Engineer: The target is rRNA small subunit methyltransferase F RNA-binding PUA-like domain-containing protein, from bacteria.

Target sequence: MPGGSSLPTFASEAERREILDYFSHRFGIPEKAFEGFCFLKGGRKVWVVRDHPELERILQDMRVESAGIPLLRTKASGWKPTTAGLQFFGHHATRNVVELGEEDLAAFLGGKTLKVPSFLEPGFAVIRRRGKILGCAVYGKGRLRSQIPRKRREPFIPA

Starting minibinder: MSFFEDDEAFERVTEQVKKDIPDLSDETIRKLLFAMGKARMRDRKGEVIEVNLPDELVRAFLNQ

The two are predicted to dock like this:
């Protein structure tokens, strides 16, 4: 087990390129969507934070364990985008996006697997409903399953 | 712009950071806290400092 605190540090230029390429290639989110932001890496996580000239100073002089919006988590199979990150940046997405109809919304938010068309590439998808990004899902073998944490689903659940 | 529900907590965090980085102005510290939006950090004594601006405010600031 890792020794606990892997304090976030700025992603290198190469790491930033990899992150930008991931979102561009997987979701069609343009690099321009991330202008004015920088990425922090620590442990198995990537965060996105608004750039500021003194940000490095606070990271150095305080023990900053996390900062900004969680964006990616590292899994054995590669990167997994977070629901929070997609909620902030996913409105730019043009690939691997699913628009949920009303009849599927409750089932999906309840955690049920949906049977969907095979136009998606296997892997993570952005879920959208009426112009709002609900979050992340995983698609494979014609099925779509929610990756949205329960507390982030609550705003979208009908009363 | 108003942050009244969190003003006392926000000012307390600003004061805690100021103790550890006294040469940054209060205004700069506040801007940094907004740039992070949400953060967990520790001061030099190891005490936890949490910044947890409402998602609505974080989105507004990040989209400036």
């Amino acid at each position: 087990m890792p020794g606990g605190s892997s304090l976030p540090t700025f992603a290198s230029e190469a790491e930033r390129r990899e992150i930008l390429d991931y979102f561009s290639h997987r979701f069609g989110i343009p690099e321009k969507a991330f202008e004015g932001f920088c990425f922090l890496k620590g442990g198995r996580k990537v965060w996105v934070v608004r750039d500021h000239p003194e940000l490095e100073r606070i990271l150095q002089d305080m023990r900053v364990e996390s900062a900004g919006i969680p964006l990616l988590r590292t899994k054995a199979s590669g990167w997994k985008p977070t629901t929070a990150g997609l909620q902030f940046f996913g409105h730019h997405a043009t690939r691997n996006v699913v628009e949920l109809g009303e009849e599927d919304l409750a089932a999906f938010l309840g955690g049920k697997t949906l049977k969907v068309p095979s136009f998606l590439e296997p892997g993570f998808a952005v879920i959208r409903r009426r112009g709002k990004i609900l979050g992340c899902a995983v698609y494979g073998k014609g099925r779509l399953r929610s990756q949205i944490p329960r507390k982030r689903r609550e705003p979208f659940i009908p009363a | 712009m108003s942050f009244f529900e969190d003003d006392e907590a926000f000012e307390r965090v600003t004061e805690q950071v100021k103790k550890d980085i006294p040469d940054l102005s209060d205004e700069t510290i506040r801007k940094l806290l907004f740039a992070m939006g949400k953060a967990r950090m520790r001061d030099r004594k190891g005490e936890v400092i949490e910044v947890n601006l409402p998602d609505e405010l974080v989105r507004a600031f990040l989209n400036q």

Analyst: All structures and binding outcomes here are computed predictions, and none has been measured.

Engineer: Is D23S an upgrade on the starting binder?

Analyst: No, a predicted downgrade. Binder Asp23, in a loop, forms a salt bridge with target Arg57. Serine keeps a hydrogen bond but gives up the charge pairing, which probably explains the loss. The starting design remains the reference.

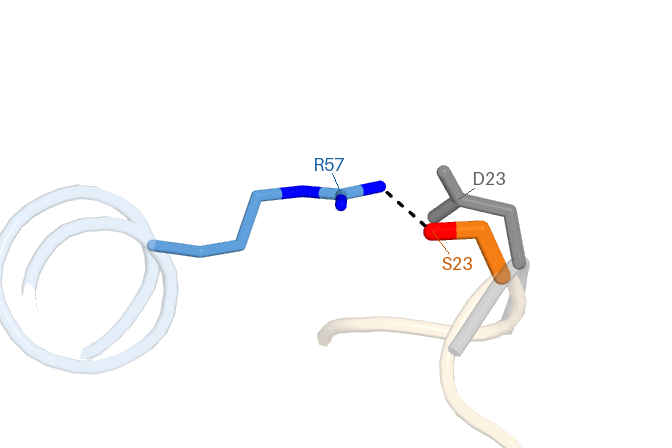
D23S beside target Arg57, with the old side chain gray, the new one orange and target residues blue. The close-ups each come from a single predicted structure, whose polar contacts are dashed; only those that persist from model to model count as bonds in the text.

Engineer: Do V17T, L24I and R40D give the target a stronger partner?

Analyst: No, a much weaker one is predicted, with no reliable bound structure. In the reference, binder Val17 grazes target Ile58 and Met62, and binder Leu24 rests on target Glu54. Arg40, on the binder's first strand, pairs its backbone with target Glu65 and Ser66 and forms a salt bridge to Glu65. Aspartate could repel that glutamate, though the other mutations may contribute.

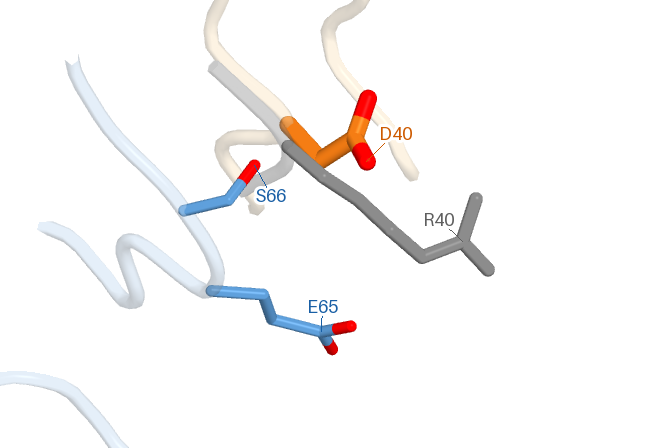
R40D with target Glu65 and Ser66.

Engineer: I only have budget for improvements. Does A39P with R40Y and L62Y qualify?

Analyst: It doesn't; predicted binding goes down. On the binder's strand, Pro39 loosens alanine's contact with target Ala67, and Tyr40 keeps the backbone pairing but loses the salt bridge. In its third helix, Tyr62 gains target Val49 but loses Phe88 and the backbone hydrogen bond to Arg50. Any of these could be costly.

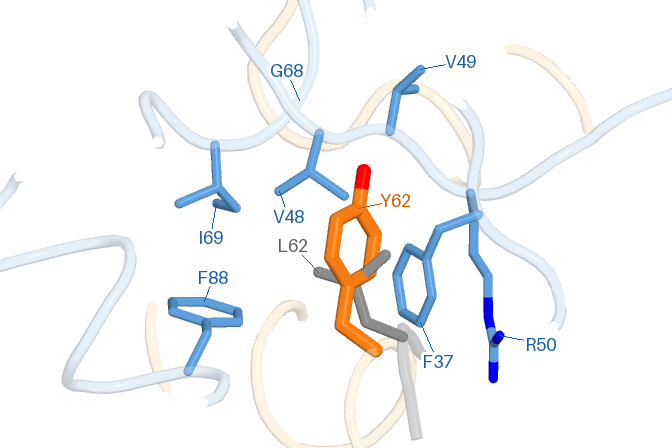
L62Y among target Phe37, Val48, Val49, Arg50, Gly68, Ile69 and Phe88.

Engineer: Is the V58I mutant predicted to bind more strongly?

Analyst: Yes, it appears to. Val58, in the binder's third helix, lies against target Phe88. Isoleucine keeps that contact and reaches target Ile69, while binder Asp55 also settles against Phe88. One extra carbon seems to fill this hydrophobic patch better. This mutant becomes the reference.

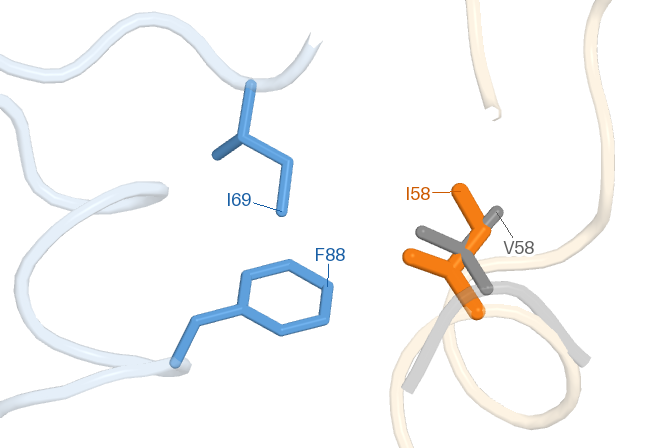
V58I with target Ile69 and Phe88.

Engineer: Were the binder to carry L32P, R40K and L62V, how would it fare?

Analyst: Likely far worse than the reference; no convincing complex emerges. Leu32, in the binder's second helix, normally sits against target His52, Glu54, Leu55 and Ile58, and proline could distort that helix. Valine may fall short of target Phe37, Arg50 and Phe88, which Leu62 reaches. Lys40 keeps the positive charge, but its own effect is hidden.

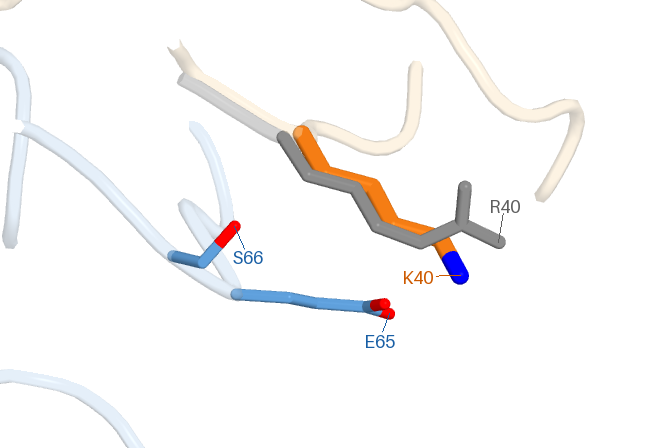
R40K with target Glu65 and Ser66.

Engineer: Is R44W an upgrade?

Analyst: No, more of a sidegrade in the predictions. Arg44, in a binder loop, only brushes target Asp61, and tryptophan finds no lasting contact. A large hydrophobic group apparently adds little with nothing to lie against. The reference stays.

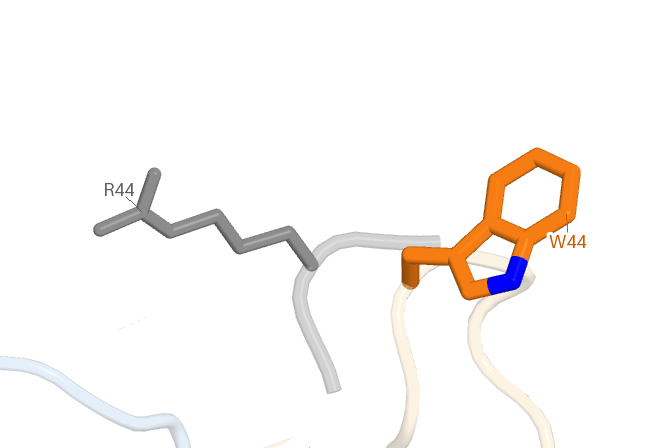
R44W, with the old binder laid onto the new pose and no target residue close enough to draw.

Engineer: Would K31R, R40Y and D43E make a stronger partner?

Analyst: No, a far weaker one is expected. Binder position 31 stays at the fringe of target His52, and Glu43 loses aspartate's faint contact with target Met62. Tyr40 retains its backbone pairing but gives up the Glu65 salt bridge and an additional hydrogen bond to Ser66. That is the clearest local loss, although binder Thr28, Ala39 and Asp55 also lose contacts.

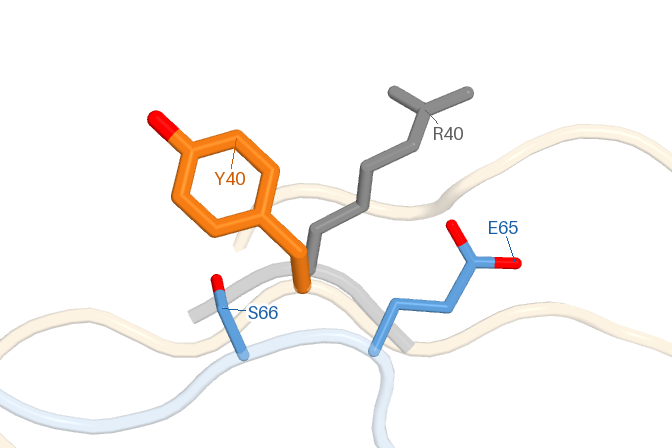
R40Y with target Glu65 and Ser66.

Engineer: Does L32F with L33I and L62S earn a place in my budget?

Analyst: It doesn't; computed binding drops sharply. Binder Phe32 keeps target Leu55 and Ile58 but loses His52 and Glu54. Position 33 has no stable contact either way. Binder Ser62 keeps target Phe37 and the backbone bond to Arg50, but no longer packs against Arg50 or Phe88. Thinner packing from both helices is a plausible cause.

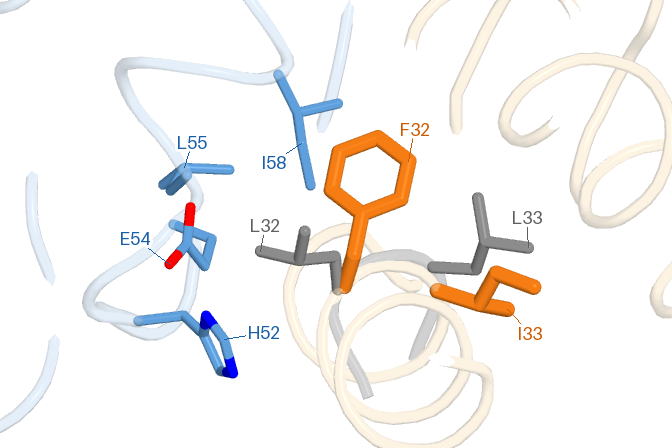
L32F and L33I with target His52, Glu54, Leu55 and Ile58.

Engineer: Is the mutant with K31Y, L32D and R40H predicted to bind more strongly?

Analyst: No, it appears to bind much more weakly, and its placement is uncertain. Judging from the reference, binder Asp32 would put a negative charge beside target Glu54 and the hydrophobic Leu55 and Ile58. The mostly neutral His40 would be a poor salt-bridge partner for target Glu65. What Tyr31 does near target His52 is unclear.

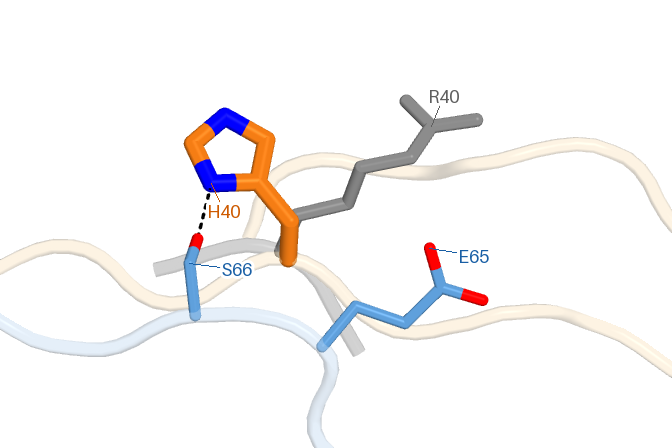
R40H with target Glu65 and Ser66.

Engineer: How would the binder fare with K31H, F34S and L62W?

Analyst: Likely better than the reference. Where lysine only skimmed target His52, binder His31 packs against it and forms a hydrogen bond. Position 34 makes no lasting contact before or after. Binder Trp62 keeps leucine's contacts with target Phe37, Arg50 and Phe88 and adds Val48, Val49, Ile69 and Phe89. Its broad ring seems well suited to this largely hydrophobic pocket, though the credit can't be divided. All three mutations join V58I in the new reference.

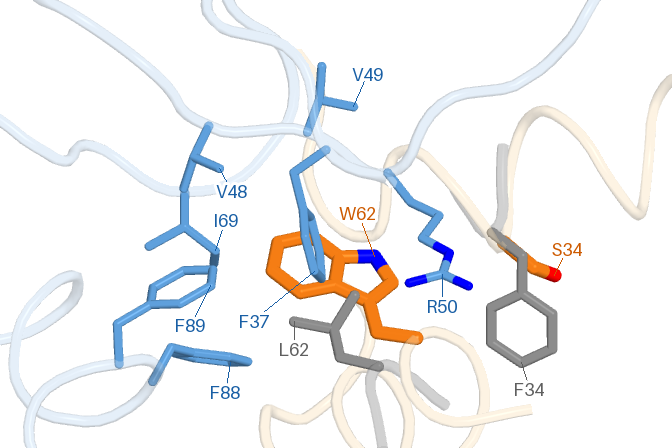
L62W and F34S, with target Phe37, Val48, Val49, Arg50, Ile69, Phe88 and Phe89.

Engineer: Is H31Q with L32H and R40N an upgrade?

Analyst: No, a large predicted downgrade. Binder Gln31 all but lets go of target His52. His32 takes up a hydrogen bond to that residue but loses target Leu55. Asn40 bonds to target Ser66 while forfeiting the Glu65 salt bridge, and binder Ile21 comes away from target Arg57 and Ile58. The new hydrogen bonds apparently can't make up for these losses.

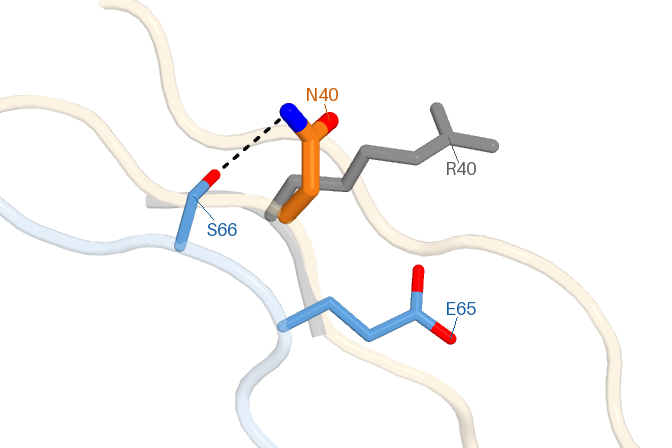
R40N with target Glu65 and Ser66.

Engineer: Do I21F, M36L and D43Q give the target a stronger partner?

Analyst: No, a much weaker one in the modelling, with no dependable pose. In the reference, Ile21 in a binder loop nestles against target Arg57, Ile58 and Asp61, where phenylalanine may be too bulky. Binder Met36 touches target Ile58 and bonds through its backbone to Gly68; branched leucine might fit differently. Binder Asp43 is marginal, but no single cause can be identified.

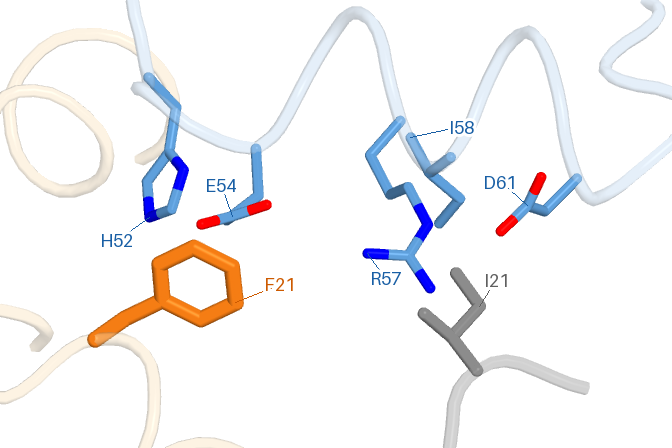
I21F laid onto the earlier design's pose, with target His52, Glu54, Arg57, Ile58 and Asp61.

Engineer: On an improvements-only budget, does L32Q with R44E and I49L qualify?

Analyst: It doesn't; predicted binding is flat. Binder Gln32 keeps all of leucine's packing and adds hydrogen bonds to target His52 and the backbone of Leu55. Binder positions 44 and 49 lose only faint contacts, with target Asp61 and Met62 respectively, while Arg40 and Met41 loosen somewhat. Position 32 can apparently be polar if it preserves the packing. The reference is unchanged.

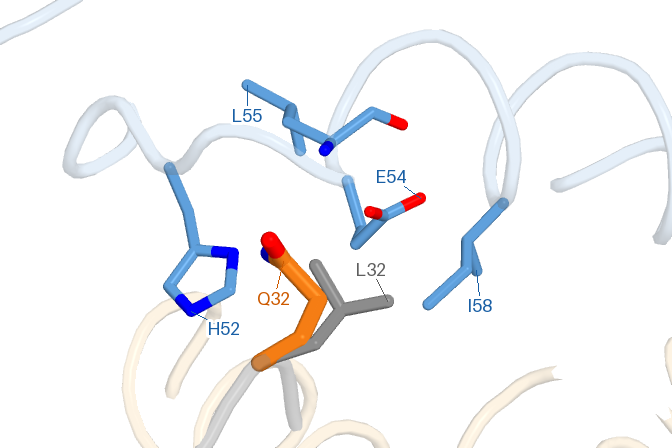
L32Q with target His52, Glu54, Leu55 and Ile58.

Engineer: Is the mutant with V17Y, A35M and I58W predicted to bind more strongly?

Analyst: No, it appears far weaker, and no trustworthy complex is found. Each mutation enlarges a binder residue already touching the target: Val17 at Met62, Ala35 at Arg50 and His52, and Ile58 at Phe88. Crowding is a reasonable guess, though its location is unresolved.

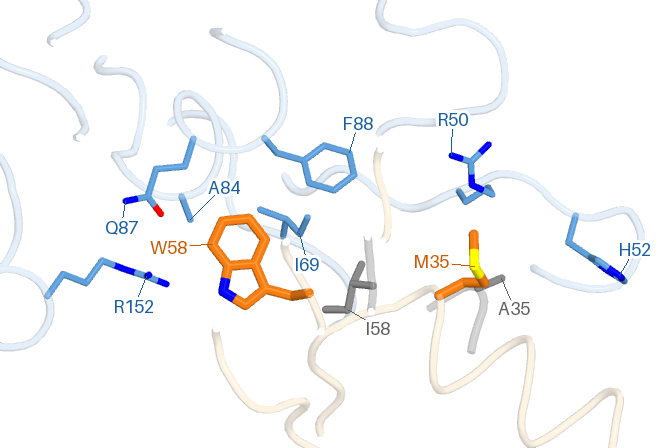
A35M and I58W with target Arg50, His52, Ile69, Ala84, Gln87, Phe88 and Arg152.

Engineer: Were the binder to carry just A35P, how would it do?

Analyst: Likely far worse than the reference, without a credible bound arrangement. Ala35 lies in the binder's second helix, against target Arg50 and His52. Proline lacks a backbone NH and restricts the chain's geometry, so it probably disturbs the helix right where it meets the target.

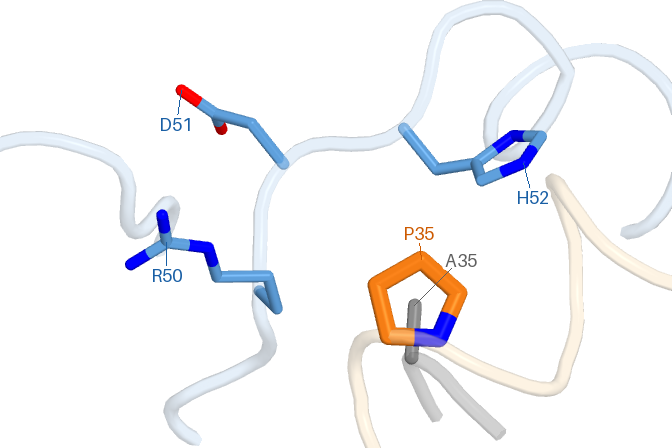
A35P laid onto the earlier design's pose, with target Arg50, Asp51 and His52.

Engineer: Is D43T an upgrade?

Analyst: No, a predicted sidegrade. On the binder's first strand, threonine rests against target Met62, which aspartate hardly reached. Its methyl group suits methionine, but this peripheral contact seems too small to matter. Asp43 stays.

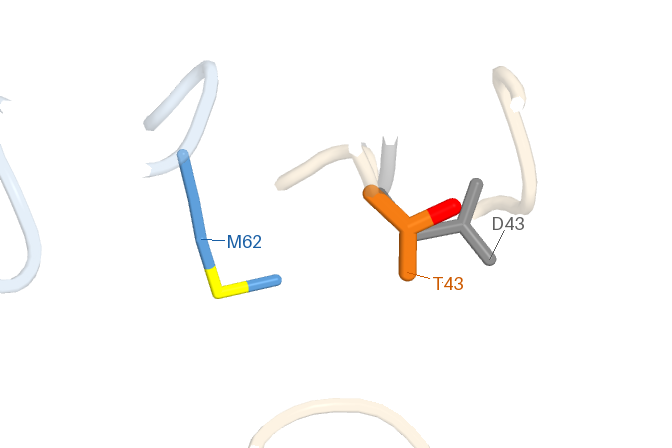
D43T with target Met62.

Engineer: Would T28R, K38R and R42V make a stronger partner?

Analyst: No, an equivalent one is predicted. Arg28, in the binder's second helix, gains a salt bridge to target Glu54, while Val42 on its strand loses one to Glu65 but keeps its backbone bond to Arg63. Binder Arg38 retains lysine's contacts with target Gly68 and Ile69, yet brings its positive charge near Arg152. The gains and losses may cancel, and the reference stands.

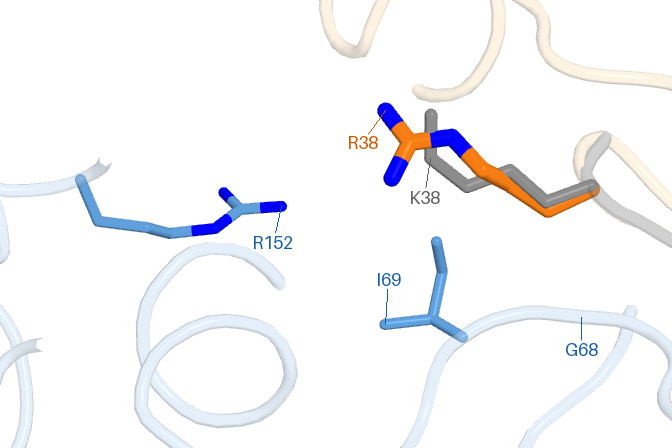
K38R with target Gly68, Ile69 and Arg152.

Engineer: Which design is best overall?

Analyst: The one carrying K31H, F34S, V58I and L62W. It is predicted to bind far better than the starting design, with a confidently modelled interface.

Final sequence: MSFFEDDEAFERVTEQVKKDIPDLSDETIRHLLSAMGKARMRDRKGEVIEVNLPDELIRAFWNQ

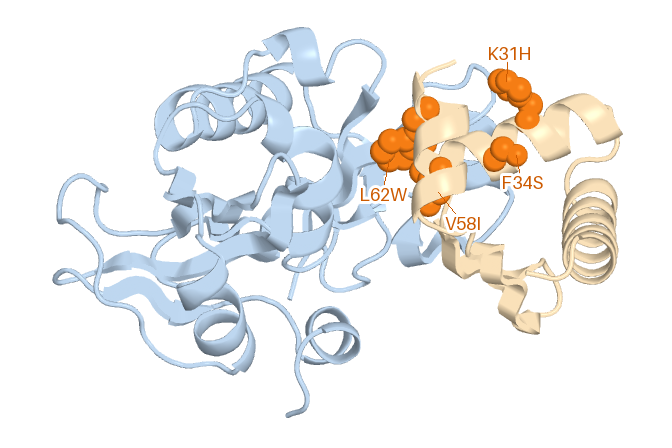
The final complex, with the target pale blue, the binder pale orange and the side chains that differ from the start as orange spheres.

Engineer: What does this target want from a binder?

Analyst: The predictions favor hydrophobic packing from the binder's third helix: isoleucine at 58 against target Phe88, and tryptophan at 62 in the pocket around target Phe37, Ile69 and Phe89. On the second helix they favor histidine at 31 beside target His52, leucine or perhaps glutamine at 32, and a small alanine at 35. His31 and Trp62 are supported only as part of one combined mutant.

They also favor a binder strand, positions 38 to 42, paired with the target's backbone from Arg63 to Gly68, along with matched charges: binder Asp23 for target Arg57, and binder Arg40 for target Glu65. Every mutant replacing Arg40 fares worse, though each carries other mutations too. Binder positions 43 and 44 seem to offer little. The predictions argue against proline in the second helix and, more tentatively, against shrinking position 62, placing acidic residues at 32 or 40, or adding much bulk at 17, 21, 35 or 58.